The target is a YqgF/RNase H-like domain-containing protein from Candidatus Peregrinibacteria.

Target sequence: MSSPTVLGFDIGTRHTGVAIAFADSGMAVTKDTIDHTSNEELLASIGALVAQHHVKHCILGLPRLPGGEEGGQAAFVRSIGDKLAQKGMKVSYIDERYTTARNSQYDGNAAAACSILTIYLERTKNLT

Starting nanobody, numbered sequentially along the chain: EVQLVESGGGLVQAGGSLRLSCVASGITLSDDIMAWYRQPPGNERDWVATIVDGYTYYADSVKGRFTVSRDNAKNTLYLQMNSLEPEDTATYYCWDNDNDIWGQGTLVTVSS

Computed backbone of the complex, before any changes:
Amino acid sequence: MSSPTVLGFDIGTRHTGVAIAFADSGMAVTKDTIDHTSNEELLASIGALVAQHHVKHCILGLPRLPGGEEGGQAAFVRSIGDKLAQKGMKVSYIDERYTTARNSQYDGNAAAACSILTIYLERTKNLT
Amino acid sequence: EVQLVESGGGLVQAGGSLRLSCVASGITLSDDIMAWYRQPPGNERDWVATIVDGYTYYADSVKGRFTVSRDNAKNTLYLQMNSLEPEDTATYYCWDNDNDIWGQGTLVTVSS
Repeated sequence: MSSPTVLGFDIGTRHTGVAIAFADSGMAVTKDTIDHTSNEELLASIGALVAQHHVKHCILGLPRLPGGEEGGQAAFVRSIGDKLAQKGMKVSYIDERYTTARNSQYDGNAAAACSILTIYLERTKNLT
Repeated sequence: EVQLVESGGGLVQAGGSLRLSCVASGITLSDDIMAWYRQPPGNERDWVATIVDGYTYYADSVKGRFTVSRDNAKNTLYLQMNSLEPEDTATYYCWDNDNDIWGQGTLVTVSS
């Protein structure tokens, strides 16, 4: 298998956008947004998707401040990523400033997650 | 050595019940993500149910009939299967995400 299935997330405080790229597809597609009231609920929902699709790798959008520094939103995202890694998943981050420049026409978290995952896929397809 | 061992499979009539067990050895079971999968004869392995902490999730085809649970003191994952249908015939596998390991499987055959 040359390209494994991966999940992409646009993590928010109450709603998290989800995208998936199935093995060897090369294309990110949207999944239902996760609506959550706690970090535990979000982590559990992500875990279910990981198990459902037998995913080894999660890609999280990282919301940096305009100057490139990480603020409170980025710290939150990293705390979720750290807990996912503690649960045995590989976690990678995509700087959301790249996604903002390309795809801001939609309000949905799913569209943002799809952009994050698309950027990841383009970067990995250019590697040997 | 890390192992997952499933048991509890067998032959059962449609409408019947079975409880599958998955016992871990060589590790403490992850308290985060564990799942049951099944592979029907001649088909690919399909996801059945997942437990993450206190949250459970099910494939649409088994909702309301199957219940996943975990006993961390016994290092065991369970799958209670009720109202079994012939389409539930499969080899059932336990999976632990943290170590990315599978058991050897236990066969469930549901006769009409």

Every structure and outcome here comes from a prediction model, and no binding was measured.

## Mutant 1: Y55D/D100T

Y55D/D100T ranks far lower than the starting nanobody, which serves as the working design. Before the edits, Y55 in CDR2 rests against target E41 and A44, and D100 in CDR3 forms a salt bridge with target K56. The mutant has no reliable pose. Placing an acid beside a glutamate and removing a charge pair could both be costly, but the effects cannot be separated.

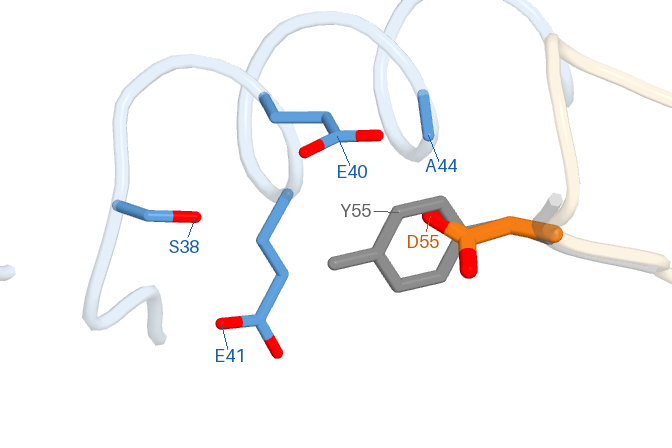
Y55D, overlaid on the earlier pose near target E40, E41 and A44, with the old side chain gray, the new one orange and target residues blue. These views use one predicted model apiece and draw its polar contacts as dashes; some don't hold up in repeat predictions, and the text doesn't count them.

## Mutant 2: Y55G

Y55G sharply reduces predicted binding. Glycine removes the ring that covers target E41 and A44 and loosens the backbone, and the model cannot place the binder with confidence. The tyrosine seems to matter even without a hydrogen bond to the target.

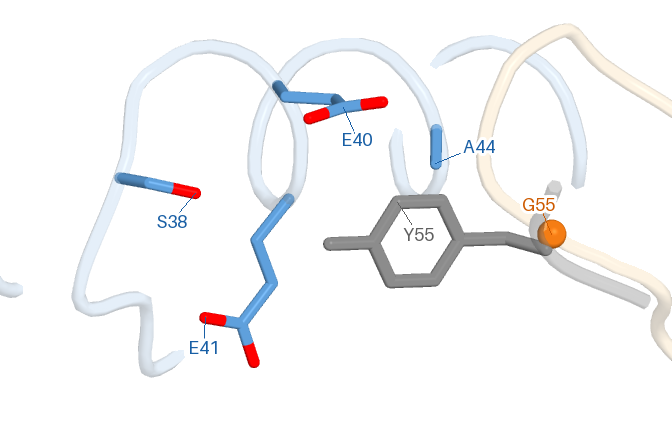
Y55G beside target E40, E41 and A44.

## Mutant 3: N97D

N97D comes out far behind in the prediction. In CDR3, N97 hydrogen-bonds to the backbone of target K87. Aspartate has nearly the same shape but cannot donate a hydrogen bond to a carbonyl, which may explain why no dependable pose emerges.

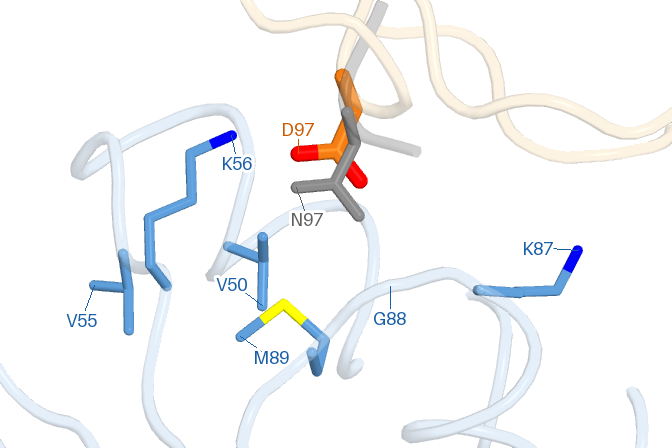
N97D with target K56, K87 and G88.

## Mutant 4: A35G/Y55R

A35G/Y55R underperforms badly in silico. Binder A35, in CDR1, only grazes target A51, while Y55 lies on target E41 and A44. Arginine could in principle pair with that glutamate, but the mutant's placement is uncertain, and neither edit can be blamed alone.

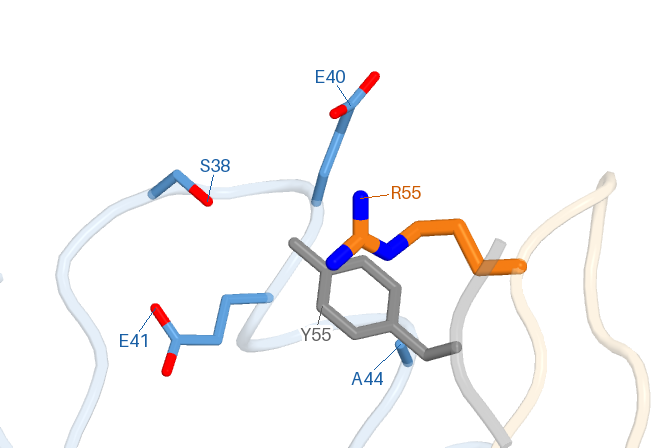
Y55R near target E40, E41 and A44.

## Mutant 5: Y55K

With Y55K, predicted binding is reduced. Lysine offers a charge complementary to target E41, yet yields no trustworthy pose. A flexible chain is probably a poor substitute for the broad ring lying against this helix.

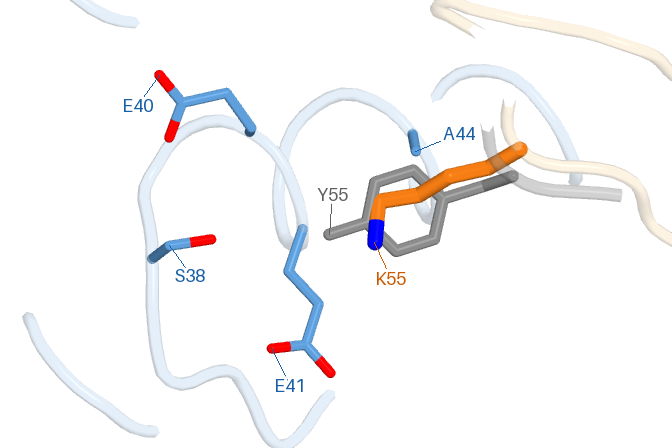
Y55K alongside target E40, E41 and A44.

## Mutant 6: D100E

D100E ranks much lower. Binder D100 both leans on target K56 and forms a salt bridge with it. Glutamate keeps the charge and adds one methylene, but the complex is no longer confidently modelled. The old contacts do not explain so large a loss, though they show that matching charge is not enough.

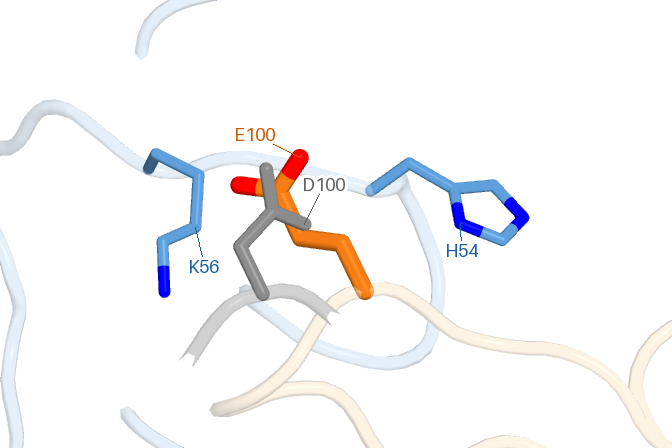
D100E next to target H54 and K56.

## Mutant 7: T50V/V52Y

T50V/V52Y falls far behind in the prediction. In CDR2, T50 sits against target A51, and V52 against target A44 and G47. Such small residues let the binder approach the helix closely, so a tyrosine might crowd it. With no reliable pose and threonine's hydroxyl also gone, the cause remains open.

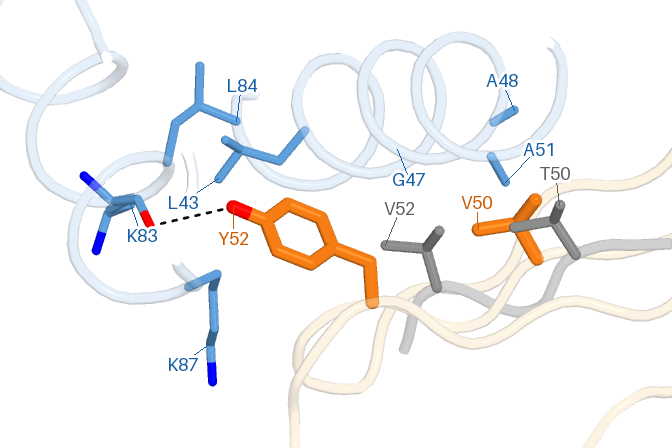
T50V/V52Y facing target G47, A48 and A51.

## Mutant 8: D98N

D98N greatly improves predicted binding and becomes the working design. In CDR3, D98 only brushes target K87 and G88, whereas N98 settles against K87. Removing an acid near a lysine might seem harmful, but this acid has no salt bridge to lose. A neutral amide is plausibly easier to hold against the target's loop, where backbone carbonyls would disfavor a negative charge.

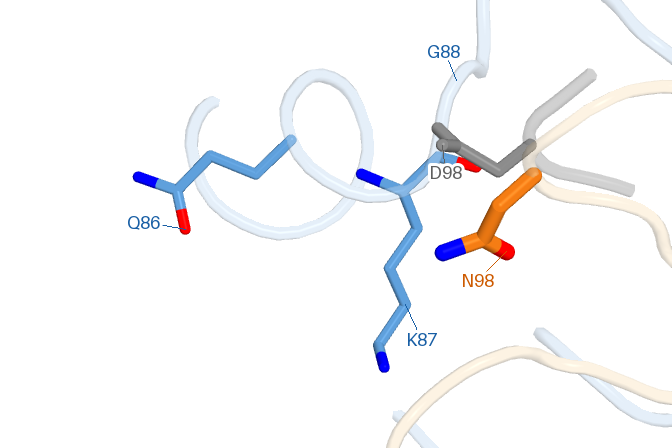
D98N beside target Q86, K87 and G88.

## Mutant 9: W95R

W95R ranks far below the new working design. W95, at the base of CDR3, covers target A51 and H54. Arginine replaces that rigid, largely nonpolar surface with a flexible, charged chain, probably a poor match for this patch. The model finds no convincing pose.

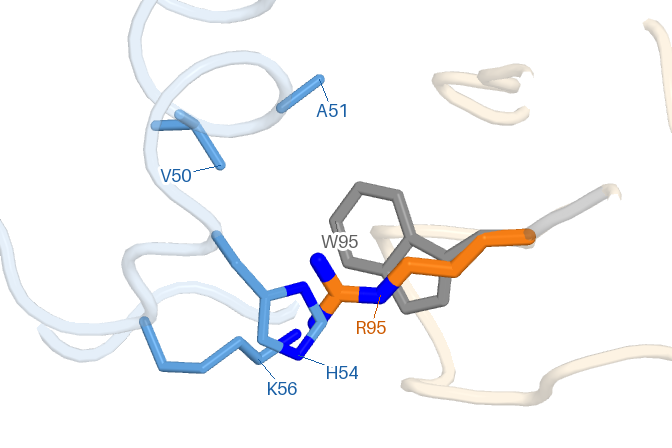
W95R, overlaid on the earlier pose, with target A51, H54 and K56.

## Mutant 10: Y55K

Y55K, now on the N98 background, again underperforms in silico. This time the contacts can be compared: binder Y55 spans target E40, E41 and A44, while K55 touches only A44. The lysine forms no salt bridge with either glutamate, so it appears to give up coverage and gain nothing.

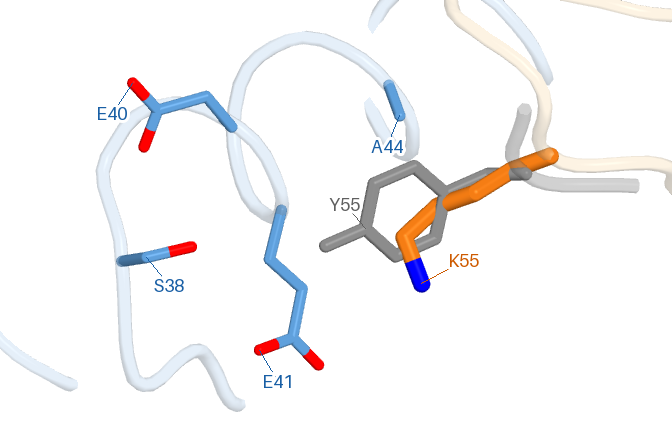
Y55K near target E40, E41 and A44.

## Mutant 11: D53L

D53L leaves predicted binding essentially unchanged and is not carried forward. In CDR2, D53 forms a salt bridge with target K87; leucine instead nestles against target E40 and K87, and binder V52 loses touch with target G47. The new packing may roughly offset these losses, so the salt bridge looks replaceable.

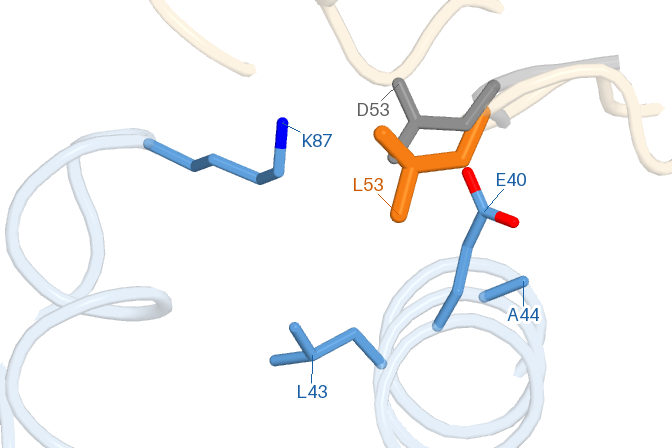
D53L among target E40, L43, A44 and K87.

## Mutant 12: D31G/Y55S

For D31G/Y55S, predicted binding is greatly reduced. Binder position 31, in CDR1, keeps its hydrogen bond to target K87, since that bond uses the binder's backbone. S55 merely skims target A44, where tyrosine also reaches E40 and E41. The contacts point toward position 55, although the glycine may contribute.

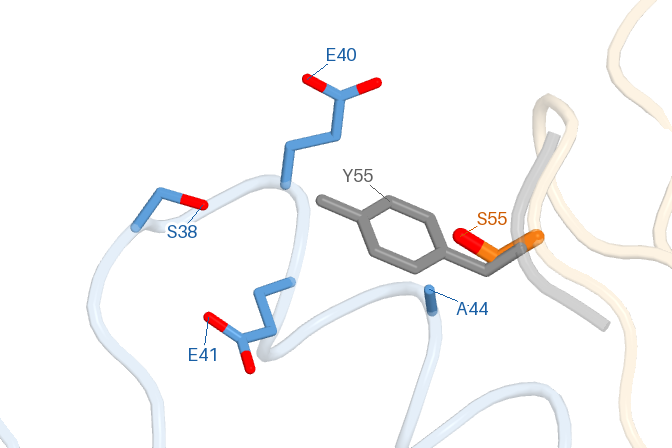
Y55S with target E40, E41 and A44.

## Mutant 13: I33P/D100E

I33P/D100E ranks far lower. In the working design, I33 in CDR1 lies against target G47 and K87, and D100 now makes only glancing contact with target H54 and K56. The mutant cannot be placed reliably. Proline could distort CDR1, but D100E already fared badly alone, so this says little about position 33.

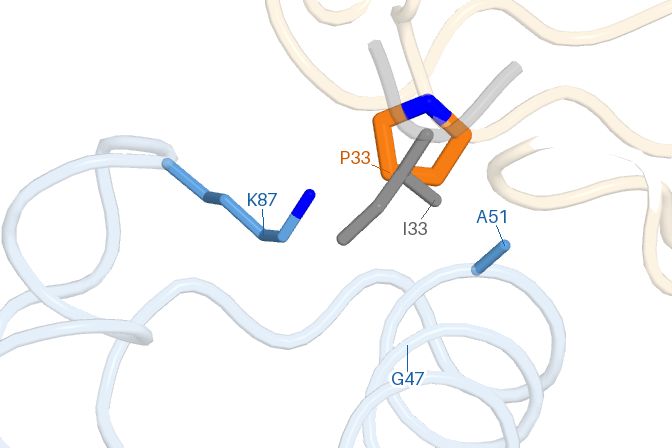
I33P near target G47, A51 and K87.

## Mutant 14: N97K

N97K underperforms by a wide margin in silico. Binder N97 here hydrogen-bonds to target K56 through both backbone and side chain, as well as to the backbone of target K87. Lysine is longer, cannot accept a hydrogen bond with its side chain, and brings positive charge between target lysines. No dependable pose results, suggesting that the short, neutral amide is hard to replace.

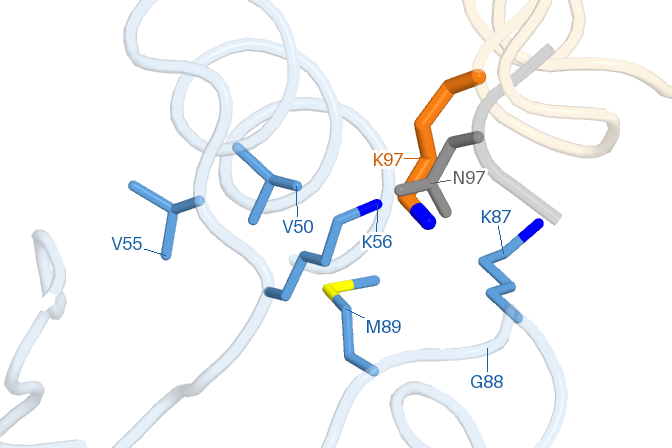
N97K with target K56, K87 and G88.

## Mutant 15: I33H/Y57L

I33H/Y57L comes out far behind in the prediction. Histidine puts a polar ring where binder I33 meets target G47 and K87. In CDR2, Y57 covers target A44, S45 and A48 and hydrogen-bonds to the side chain and backbone of S45, bonds that leucine's side chain cannot make. The pose is uncertain, and either edit could be responsible.

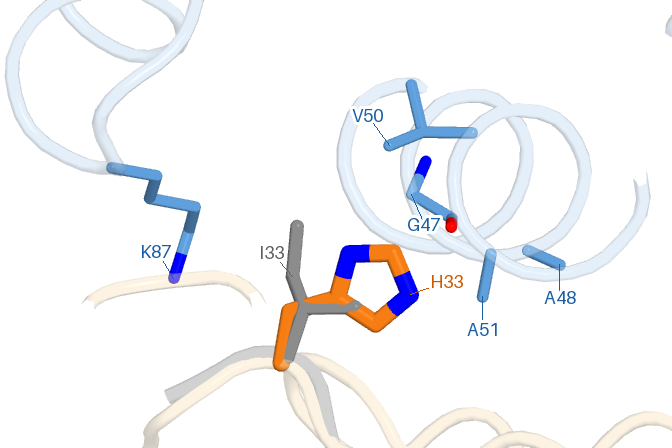
I33H, overlaid on the earlier pose, near target G47, A51 and K87.

## Mutant 16: I33W

I33W outperforms the working design in silico and takes its place. Tryptophan keeps isoleucine's contacts with target G47 and K87 and extends to L43 and L84. Because glycine has no side chain, G47 plausibly leaves room for a large nonpolar group to reach those leucines. Elsewhere, binder D31 gains a salt bridge with target K87, and binder W95 a hydrogen bond to target H54.

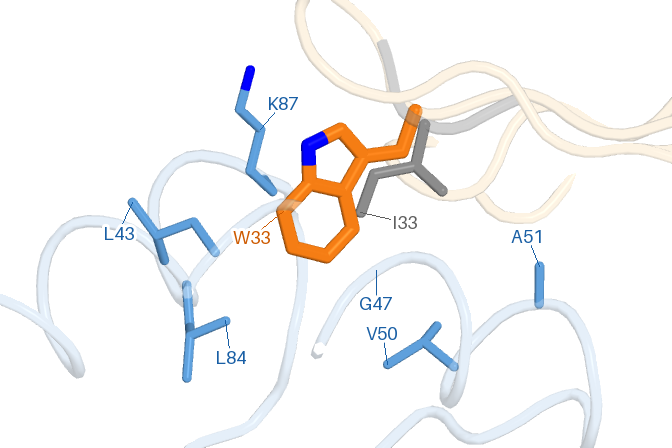
I33W among target L43, G47, L84 and K87.

## Mutant 17: Y55H/N97G

Y55H/N97G ranks much lower. Binder H55 touches target A44, just as Y55 does in this working design. G97 makes a backbone hydrogen bond to target K56 but lacks asparagine's bond to the backbone of target K87, and binder D31 loses its salt bridge with K87. A weaker hold around K87 is a reasonable explanation, though the histidine is not tested separately.

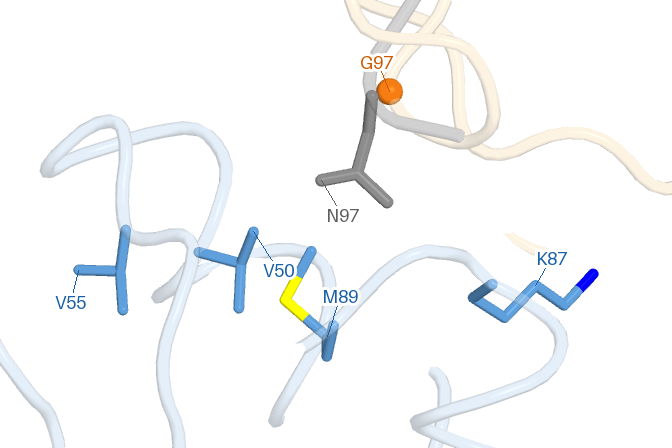
N97G near target V50, V55, K87 and M89.

## Mutant 18: W33L

With W33L, predicted binding is about the same, and the working design keeps W33. Leucine touches only target G47, giving up L43, L84 and K87. The binder also loses the D31 salt bridge, the V52 contact with target G47 and the W95 hydrogen bond, while its framework Y37 gains a hydrogen bond to target H54.

The contacts do not readily explain this tie. It cautions against crediting tryptophan's earlier gain to reach alone, since a smaller hydrophobic side chain does about as well.

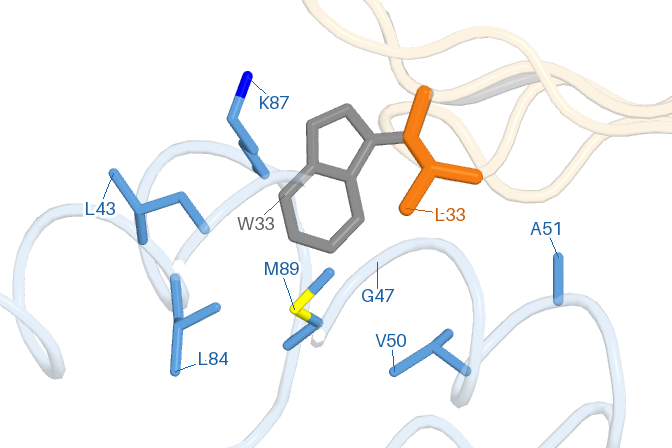
W33L with target L43, G47, L84 and K87.

## Mutant 19: V52I/D100Q

V52I/D100Q comes out ahead in the prediction, and both edits are kept. Binder I52 meets target A44 and G47 as valine does, with slightly more bulk. Binder D100 rests on target K56, whereas Q100 only brushes K56 and G88.

Around them, binder Y37 now packs against and hydrogen-bonds to target H54, and binder N98 gains a backbone-to-backbone hydrogen bond with target K87. Binder W95 loses its contact with target A51 and its hydrogen bond to H54. The gain may reflect this small rearrangement, and cannot be assigned to either edit alone.

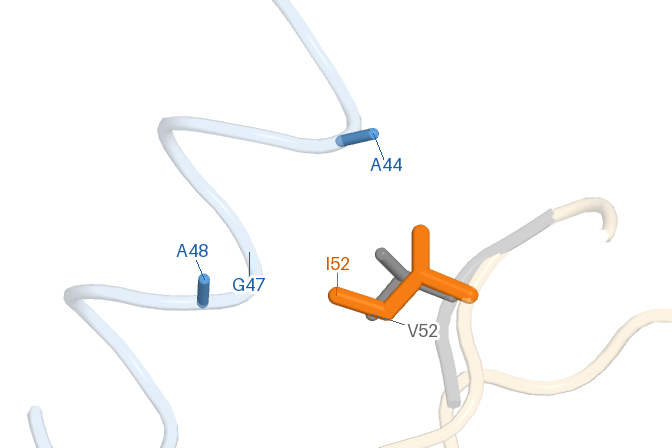
V52I against target A44, G47 and A48.

## What the target wants from a binder

The best design carries I33W/V52I/D98N/D100Q. It ranks far higher than the starting nanobody, and its interface is predicted with confidence.

Final sequence: EVQLVESGGGLVQAGGSLRLSCVASGITLSDDWMAWYRQPPGNERDWVATIIDGYTYYADSVKGRFTVSRDNAKNTLYLQMNSLEPEDTATYYCWDNNNQIWGQGTLVTVSS

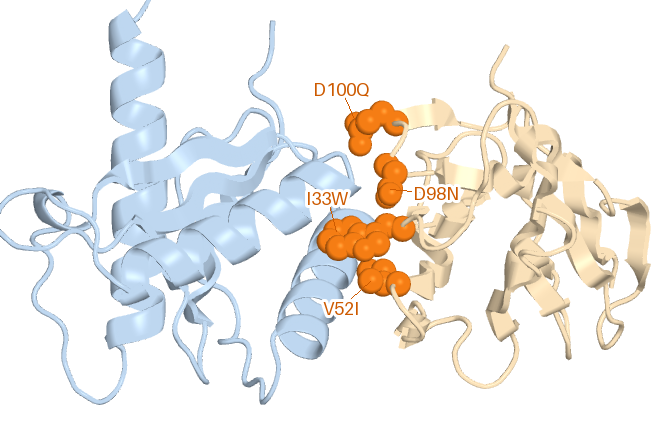
The final complex, with the target pale blue, the binder pale orange and side chains that differ from the start shown as orange spheres.

The predictions favor close, mostly nonpolar coverage of the target helix bearing A44, G47, A48 and A51. Binder position 33 suits a hydrophobic side chain, with tryptophan and leucine performing comparably. Compact residues serve at 50 and 52, and tyrosines at 55 and 57. Every mutant replacing Y55 ranks lower, including those with a positive charge near the target's glutamates.

Around target A51, Q52 and H54, the modelled interface rests on the binder's aromatic Y37, W47, W95 and W102. Of these, only W95 is tested, and arginine is a poor substitute.

Near target K87, the predictions favor neutral amides at binder positions 97 and 98, both hydrogen-bonding to the target's backbone, with binder D31 supplying a salt bridge. Acids are dispensable elsewhere: leucine is tolerated at 53, and glutamine at 100 when accompanied by I52.

The predictions argue against charge at 97, aspartate at 98, glutamate at 100, and trading the rings at 55 or 95 for flexible, charged chains. Bulk at 52 and proline or histidine at 33 are also suspect, but appear only in paired edits.